# A nanobody against a Sphingosinithalassobacter DUF6265 protein

The target is a DUF6265 domain-containing protein from Sphingosinithalassobacter.

Target sequence: MLRTMLLPIAALALAANQSAAPTIADVAFMAGEWGATDADGWTIEHWSQPAGGTMMGYAMSGDDSVTFREFLRIAPDAEGTLALVVTGVDLTPVAFTLTETAPNRVTFEAPEHDYPQKISYMRDGDVMVATISMADGSNPSTWEYRRR

Starting nanobody, numbered sequentially along the chain: EVQLLESGGGLVQPGGSLRLSCAASGRTSRIFSLGWFRQAPGKGREFVATILWNPDYTYYGDSVKGRFTISRDNSKNTAYLQMNSLRAEDTAVYYCAASYSPRQSGTSEDGYDYWGQGTQVTVSS

Here is the predicted structure of the unmutated complex.
């Protein structure tokens, strides 16, 4: 019984992907300040509330001082598709285009980027998991954040 | 901060092999990737190879694919560049670079935060 339901689920997922273009509301679950701490230091990722179809953010990590920082935004690209834009220390942006969304989950992709080619976020209450990988999902690296 | 120390450079004949090392010390626990770049006389820096710390993934510049292999030893915080089938065009100063940036670890030197002082590789007959 449980194994025989795969085909209907796949068909429904495909139909849902075709119904309407995602908006900033579909990624608003990411809003907040998110943190992880271990023996070697801390990581923070912040996302603003949506405003004007846009969410602004940043990521930082370090210990006594900051070792890494990035500016982030989610906004429509030239084709009107939401994109996650990452701007590091060199100020040259890398854009990851939204390819999939679901309740409390979003995937952005840049298949021509060296690594990563895919970035996903999934939220469960006060936990948000960010995963980066190749486009086919191989070579993943994952951060488990807690809401702060 | 992290300090990077390259070693293993030298003079080698065409077709020969050489192994470079990059030892990282200091604030190594948050390194996302180590990479090798090279700069030939009169040229800009060229990407050679990168190894990610987590995940364990490597990628190479087109000019060295199939000839060079990057690897690491996590217990020593060291990355290695095995260079085989060396050509005169491989003559350059080779620089090790470290990145803390998971989303911008790539082929651009601008994605790397810390740099070693370089080691000379000379391929001549």
């Amino acid at each position: 019984m449980l194994r025989t339901m795969l085909l209907p689920i796949a068909a429904l997922a495909l139909a849902a992907n075709q119904s309407a273009a995602p908006t900033i509301a579909d990624v608003a679950f990411m809003a907040g300040e998110w943190g992880a701490t271990d023996a070697d230091g801390w990581t923070i990722e912040h996302w603003s509330q949506p405003a004007g179809g846009t969410m602004m953010g940043y990521a930082m990590s370090g210990d006594d001082s900051v070792t890494f920082r990035e500016f982030l935004r989610i906004a429509p690209d030239a084709e009107g598709t939401l994109a996650l834009v990452v701007t590091g220390v060199d100020l040259t942006p890398v854009a990851f285009t939204l390819t999939e969304t679901a309740p409390n989950r979003v995937t952005f992709e840049a298949p021509e980027h060296d690594y990563p080619q895919k970035i996903s976020y999934m939220r469960d209450g006060d936990v948000m998991v960010a995963t980066i990988s190749m486009a086919d999902g191989s070579n993943p690296s994952t951060w488990e954040y807690r809401r702060r | 901060e992290v300090q990077l120390l390259e070693s293993g450079g030298g003079l080698v004949q065409p077709g020969g092999s050489l192994r470079l090392s990059c030892a990282a010390s200091g604030r190594t626990s948050r390194i996302f990737s180590l990479g090798w770049f090279r700069q030939a006389p009169g040229k800009g820096r060229e990407f050679v190879a990168t190894i990610l710390w987590n995940p364990d993934y490597t990628y190479y510049g087109d000019s060295v694919k199939g000839r060079f292999t990057i690897s690491r030893d996590n217990s020593k915080n060291t990355a290695y560049l095995q260079m085989n089938s060396l050509r005169a065009e491989d003559t350059a100063v080779y620089y090790c670079a470290a990145s803390y940036s998971p989303r911008q670890s790539g082929t651009s030197e601008d994605g790397y935060d810390y740099w070693g002082q370089g080691t000379q590789v000379t391929v001549s007959s």

All structures and binding effects described here are computed predictions, and none has been measured.

## CDR3 and CDR1

The first mutant, Y100L/Q104M, is predicted to strengthen binding and becomes the incumbent. In the binder's CDR3, Leu100 keeps the tyrosine's contact with target Phe68. Gln104 hydrogen-bonds to the target backbone at Val86, Gly88 and Thr92, whereas Met104 packs against Glu70, Val86, Thr87 and Gly88. A flexible, nonpolar side chain may suit that surface, though either swap could be responsible.

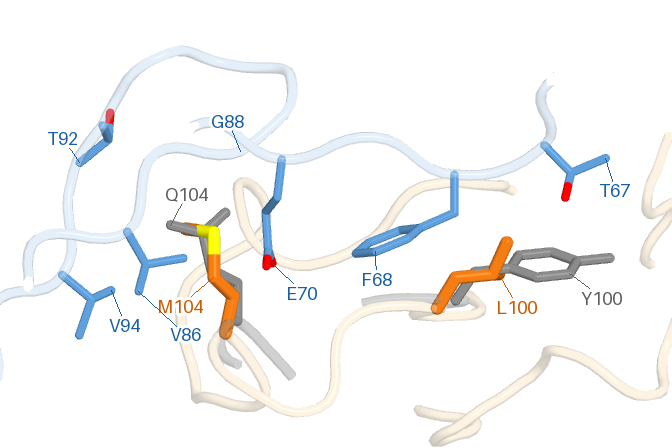
Q104M and Y100L near target Phe68, Glu70 and Val86, with old side chains gray, new ones orange and target residues blue. Only one of the repeated predictions is pictured each time, with dashes for its possible hydrogen bonds; the text goes by what most predictions agree on, which may be fewer bonds.

R30K/G106V is predicted to boost binding, and both swaps are kept. In CDR1, Lys30 preserves the arginine's salt bridge to target Asp38, giving up backbone hydrogen bonds but reaching target Ser61. In CDR3, Gly106 only grazes the target, while Val106 packs against target Tyr115 and hydrogen-bonds through its backbone to target Asp114. Valine may both add surface and stiffen the loop.

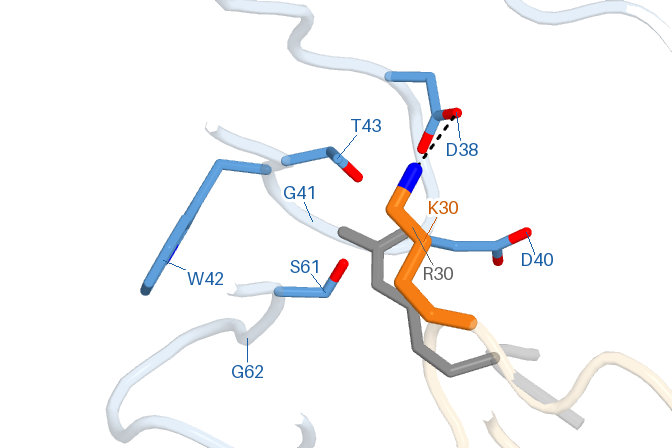
R30K beside target Asp38, Gly41 and Ser61.

## CDR2 and the rim of the interface

With P55T/Y57L, computed binding is essentially unchanged, so the incumbent stays. Both swaps lie in CDR2. Thr55 rests on target Asn139, where the proline made little contact, and Leu57 trades the tyrosine's contact with target Pro140 for Tyr115 and Met134. Some CDR1 packing disappears at the same time, perhaps cancelling any gain.

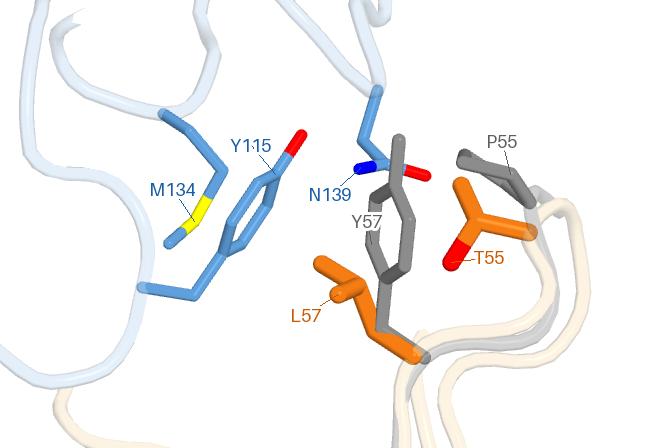
Y57L and P55T near target Tyr115, Met134 and Asn139, with the old binder laid onto the new pose.

Y57R/Y114V is predicted to weaken binding and is dropped. Arg57 lies against target Met134, leaving the Asn139 and Pro140 surface that the tyrosine covered, and its charge finds no partner. In CDR3, the binder's Tyr114 hydrogen-bonds to the backbone of target Thr67, while valine makes no lasting contact. Either loss could explain the result.

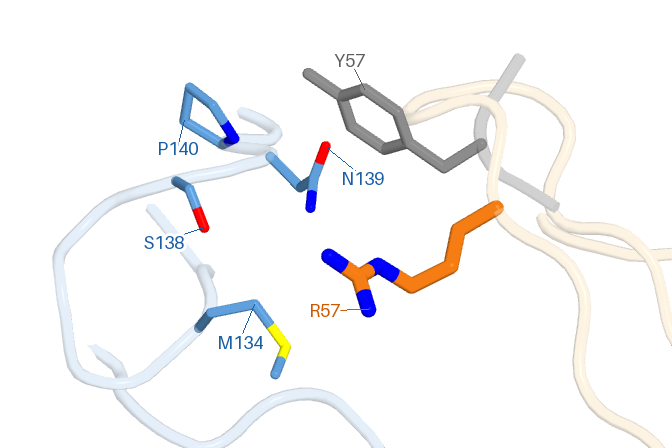
Y57R near target Met134, Asn139 and Pro140.

Computed binding goes down for S29K/T107R, which is set aside. Lys29 in CDR1 still touches target Asp40 but loses the serine's hydrogen bond to its backbone. Arg107 in CDR3 keeps a backbone bond to target Asp114 but loses the one from the threonine hydroxyl. Neither new charge forms a salt bridge, which suggests that short hydroxyl side chains fit these spots better.

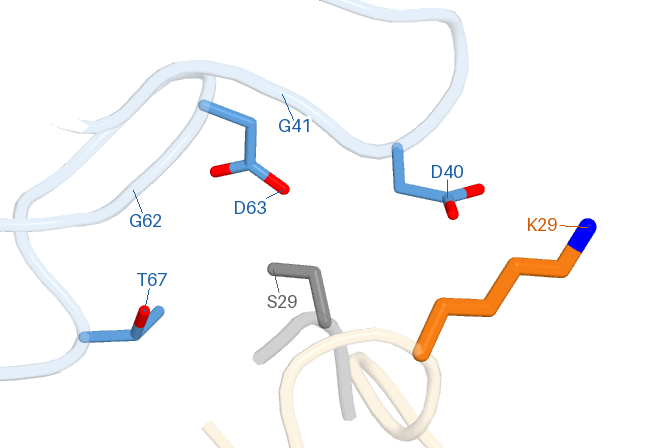
S29K beside target Asp40 and Gly41.

S108T/D113E leaves predicted binding about where it was and is not adopted. Both binder positions are at the fringe of CDR3. Ser108 brushes target Asp114 and threonine makes no steady contact, while position 113 merely shifts from skimming target Val89 to skimming Phe68. Conservative swaps here probably have little to disturb.

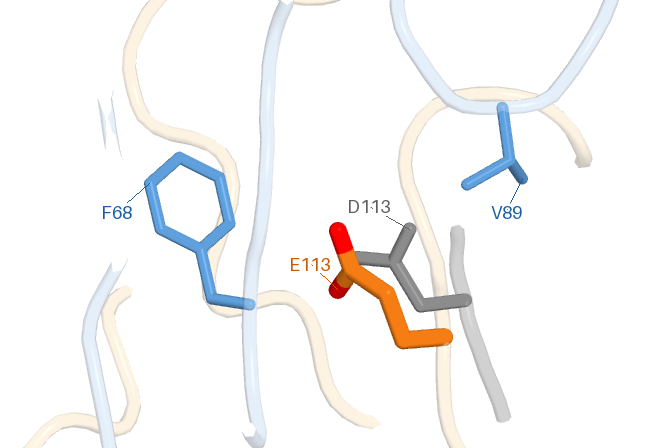
D113E near target Phe68 and Val89.

R27S/K30T is predicted to bind about as tightly as the incumbent, which remains in place. CDR1 loses the salt bridges from Arg27 to target Asp63 and Asp64, and from Lys30 to target Asp38. Instead, Ser27 hydrogen-bonds to target Asp63 and Thr30 to target Thr67. Salt bridges often pay heavily for shedding water, which may be why neutral hydrogen bonds can stand in for them.

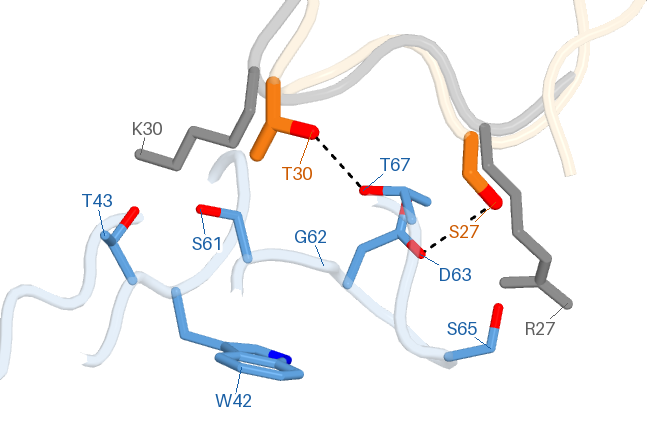
K30T and R27S near target Ser61, Asp63 and Thr67.

Y57F/M104Q makes no clear difference to computed binding and is not kept. Phe57 holds on to target Asn139 but leaves Pro140. The restored Gln104 hydrogen-bonds to target Glu70, replacing the methionine's packing on Val86, Gly88 and Val94. Position 104 seems able to use either chemistry, a reason not to credit methionine alone for the earlier gain.

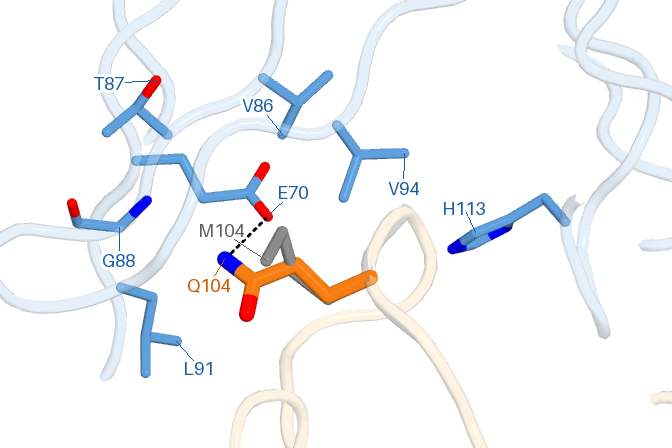
M104Q among target Glu70, Val86, Gly88 and Val94.

## The target's strands around Trp143 and Glu70

F32Y/P102Y is predicted to stabilize the complex and takes over as the incumbent. In CDR3, Pro102 touches target Phe68 and Trp143, whereas Tyr102 spreads across Ala130, Ile132 and Trp143 and hydrogen-bonds to target Tyr145. A ring tipped with a hydroxyl looks well matched to this hydrophobic patch with a polar edge. In CDR1, Tyr32 keeps only target Trp143 of the phenylalanine's partners, so position 102 is the likelier contributor, though it is not tested alone.

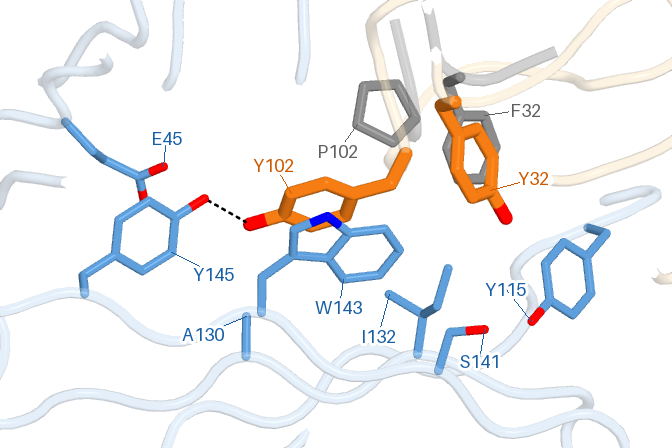
P102Y and F32Y near target Ile132, Trp143 and Tyr145.

S101W/R103Y is predicted to diminish binding sharply and is rejected. In the incumbent's CDR3, Ser101 sits on target Phe68 and hydrogen-bonds to Glu70. Its neighbor Arg103 forms salt bridges with target Glu45 and Glu70, packs against Leu72, Val86 and Ile119, and hydrogen-bonds to Tyr121. The mutant cannot be placed reliably on the target, so its contacts are unknown. Lost charge pairing and crowding by tryptophan are both plausible causes.

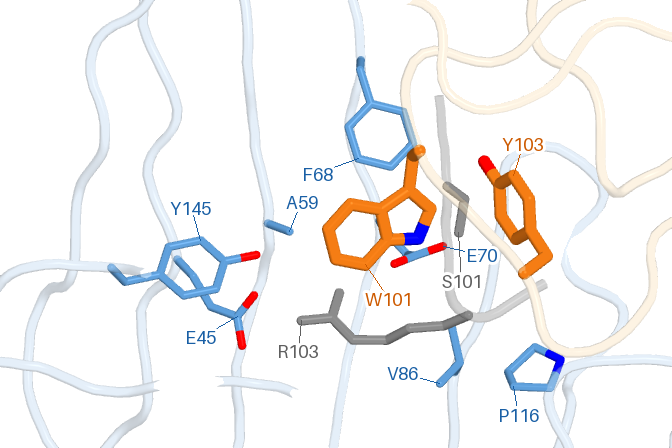
R103Y and S101W, laid onto the earlier design's pose, near target Glu45, Phe68 and Glu70.

Y32G/R103P is also predicted to bind far more weakly, and the incumbent stands. Again no trustworthy binding mode emerges. Glycine has no ring to lay on target Trp143, and proline cannot pair with the target's glutamates and may distort CDR3. Removal of binder Arg103 is common to this mutant and the previous one, implicating it as an anchor, although each carries a second swap.

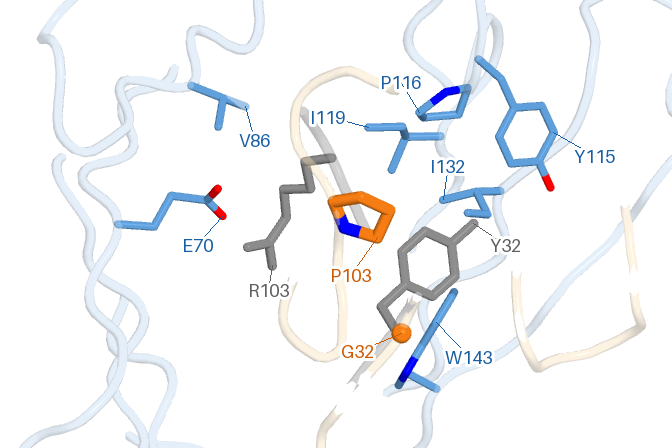
R103P and Y32G, laid onto the earlier design's pose, near target Glu70, Val86 and Trp143.

For Y102S/S105E, computed binding goes down steeply, and neither swap is retained. Ser102 still touches target Trp143 but no longer reaches Ala130, Ile132 or Tyr145. Binder Ser105 hydrogen-bonds to target Asp114; glutamate reaches that residue's backbone and target His113, but sets one negative charge beside another. An uncovered hydrophobic patch and charge repulsion could both contribute.

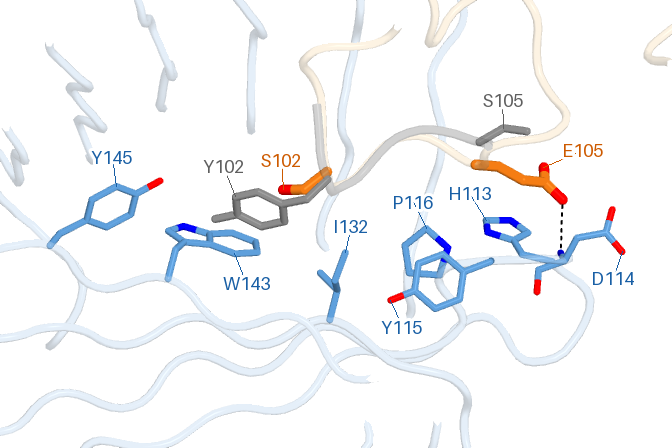
Y102S and S105E near target Asp114, Trp143 and Tyr145.

P55D/Y102L is predicted to destabilize the complex severely and is discarded. Asp55, like the proline, only skirts target Pro140 and Ser141. Leu102 keeps target Trp143 but loses the tyrosine's other partners, and some CDR1 hydrogen bonds disappear too. The larger contact change is at 102, suggesting that hydrophobicity is not enough there without the tyrosine's reach and hydroxyl.

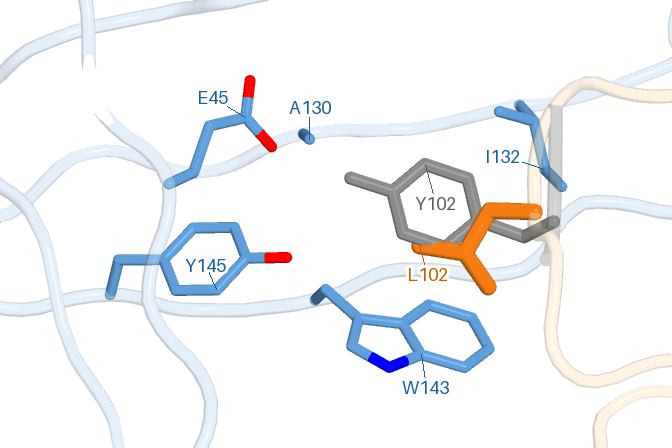
Y102L near target Ala130, Ile132, Trp143 and Tyr145.

## Around target Tyr115 and Ile132

Y57L/S99G is predicted to bind more tightly and becomes the incumbent. Leu57 gives up the tyrosine's contacts with target Pro140, keeps Asn139 and gains Tyr115. Binder Pro55 also settles on target Tyr115, and binder Asn54 hydrogen-bonds to target Ser141. Position 99 makes no steady contact as serine or glycine, so any effect is presumably through the shape of CDR3. Y57L brought no predicted gain earlier, with P55T in a different background, so its value may depend on context.

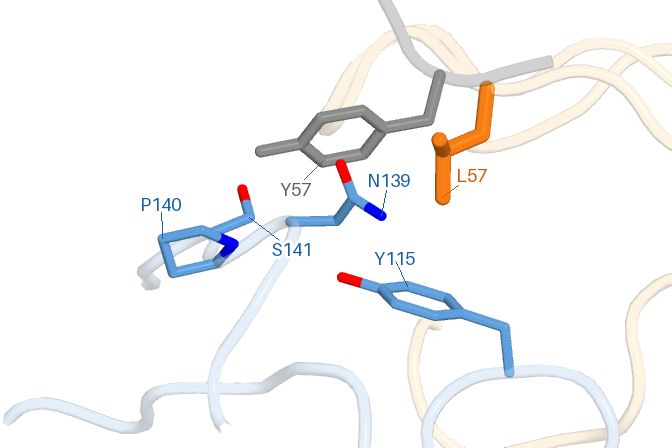
Y57L near target Tyr115, Asn139 and Pro140.

P55F/Y59F is predicted to diminish binding and is not carried forward. Phe55 stays on target Tyr115 but exchanges the proline's contact with Asn139 for Ser141, and binder Asn54 loses its hydrogen bond to that serine. Phe59 keeps the tyrosine's packing on target Tyr115 and adds Asp114. The bulky ring at 55 may unsettle CDR2, although the two swaps cannot be separated.

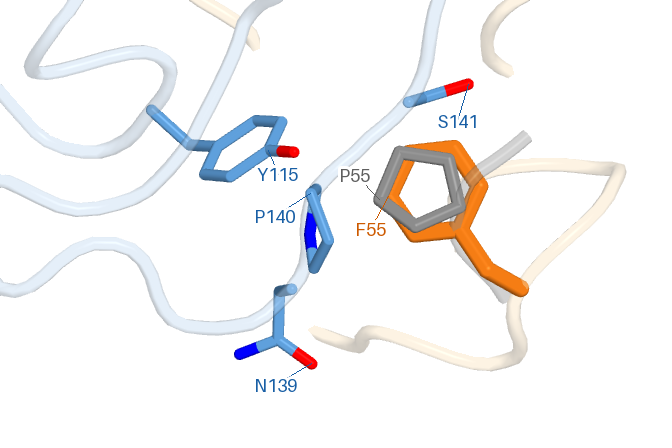
P55F near target Tyr115, Asn139 and Ser141.

L57V/S105G is predicted to bind more weakly, leaving the incumbent unchanged. Valine appears too short for position 57: it loses target Tyr115 and scarcely reaches Asn139. Gly105 makes a backbone hydrogen bond to target His113 but forfeits the serine's bond to target Asp114. Trimming either side chain could account for the decline.

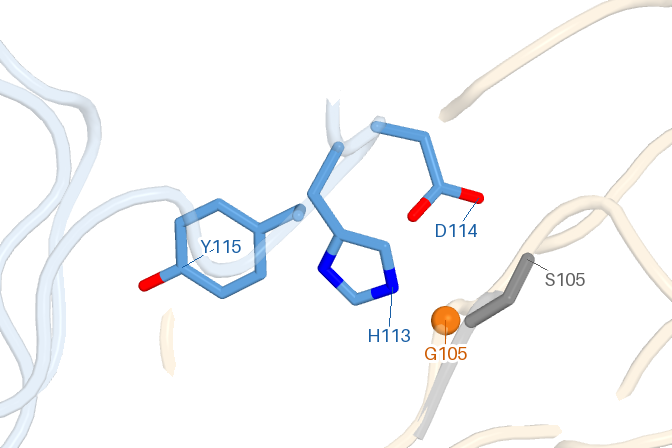
S105G beside target His113, Asp114 and Tyr115.

L100N/S105A is predicted to weaken binding greatly and is rejected. Asn100 still lies on target Phe68, now offering a polar amide where leucine offered a nonpolar surface. Ala105 loses the hydrogen bond to target Asp114 and makes only glancing contacts. Every replacement of binder Ser105 accompanies a predicted loss, hinting that its hydroxyl matters, but the contacts do not fully explain a drop this large.

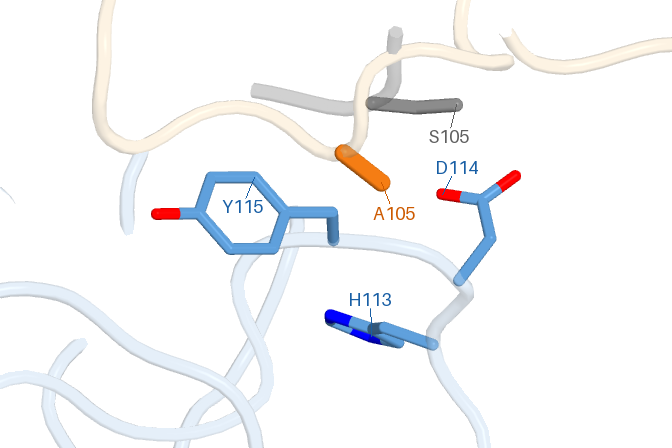
S105A beside target His113, Asp114 and Tyr115.

With G26P/Y102E, computed binding goes down drastically, and the mutant is dropped. The modelled complex is too uncertain to read new contacts from. Binder Gly26 has no steady target contact, though proline could strain CDR1. Glu102 would bring a charge to target Ala130, Ile132 and Trp143 in place of an aromatic ring, a poor chemical match consistent with the serine and leucine mutants.

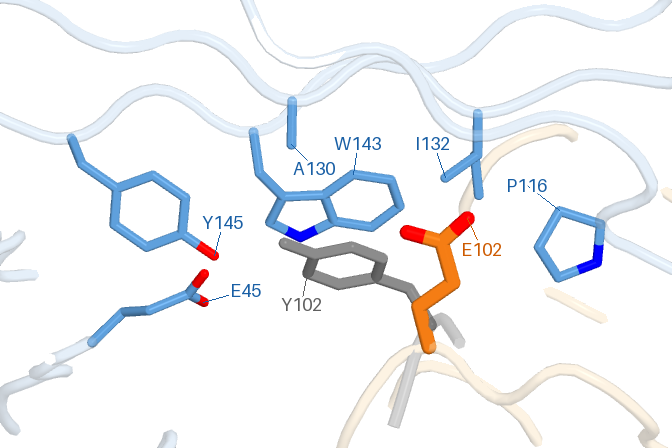
Y102E, laid onto the earlier design's pose, near target Glu45, Ile132, Trp143 and Tyr145.

## The whole interface

The best design is the incumbent, carrying R30K/F32Y/Y57L/S99G/Y100L/P102Y/Q104M/G106V. It is predicted to bind far more tightly than the starting nanobody, and its interface is modelled with confidence.

Final sequence: EVQLLESGGGLVQPGGSLRLSCAASGRTSKIYSLGWFRQAPGKGREFVATILWNPDLTYYGDSVKGRFTISRDNSKNTAYLQMNSLRAEDTAVYYCAAGLSYRMSVTSEDGYDYWGQGTQVTVSS

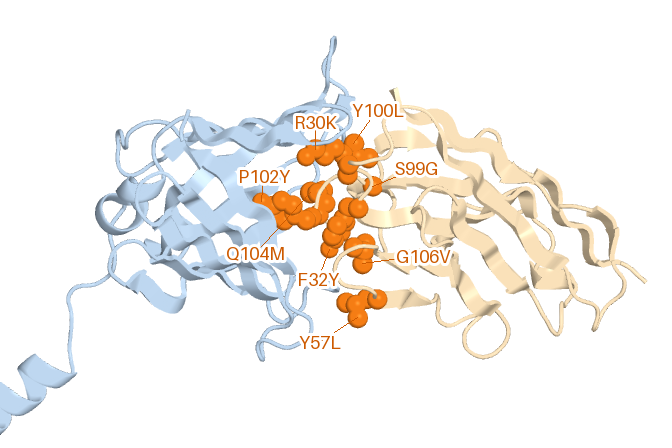
The final complex, with the target pale blue, the binder pale orange and side chains that differ from the start as orange spheres.

Because the swaps came in pairs, preferences at single positions are inferences. The predictions favor an interface carried by CDR3, above all by binder Arg103, pairing with target Glu45 and Glu70, and binder Tyr102, covering target Ala130, Ile132 and Trp143 while hydrogen-bonding to Tyr145. Around these, they favor leucine at binder position 100 against target Phe68, a small polar residue at 101, and methionine or glutamine at 104. Target Asp114 appears to want neutral hydrogen-bond donors, supplied by binder Ser105, Thr107 and the backbone of Val106.

In CDR2, the predictions favor binder Pro55 and Leu57 against target Tyr115 and Asn139. In CDR1, they favor a serine at 29 near target Asp40 and an aromatic ring at 32 on target Trp143, while positions 27 and 30 tolerate either basic or small polar residues.

On the binder, the predictions argue against replacing Arg103 or Tyr102, placing an acid at 105, making 100 polar, adding bulk at 55 or 101, and shortening or charging 57. They also discourage putting long basic side chains at 29 and 107 simply because the target is acidic nearby.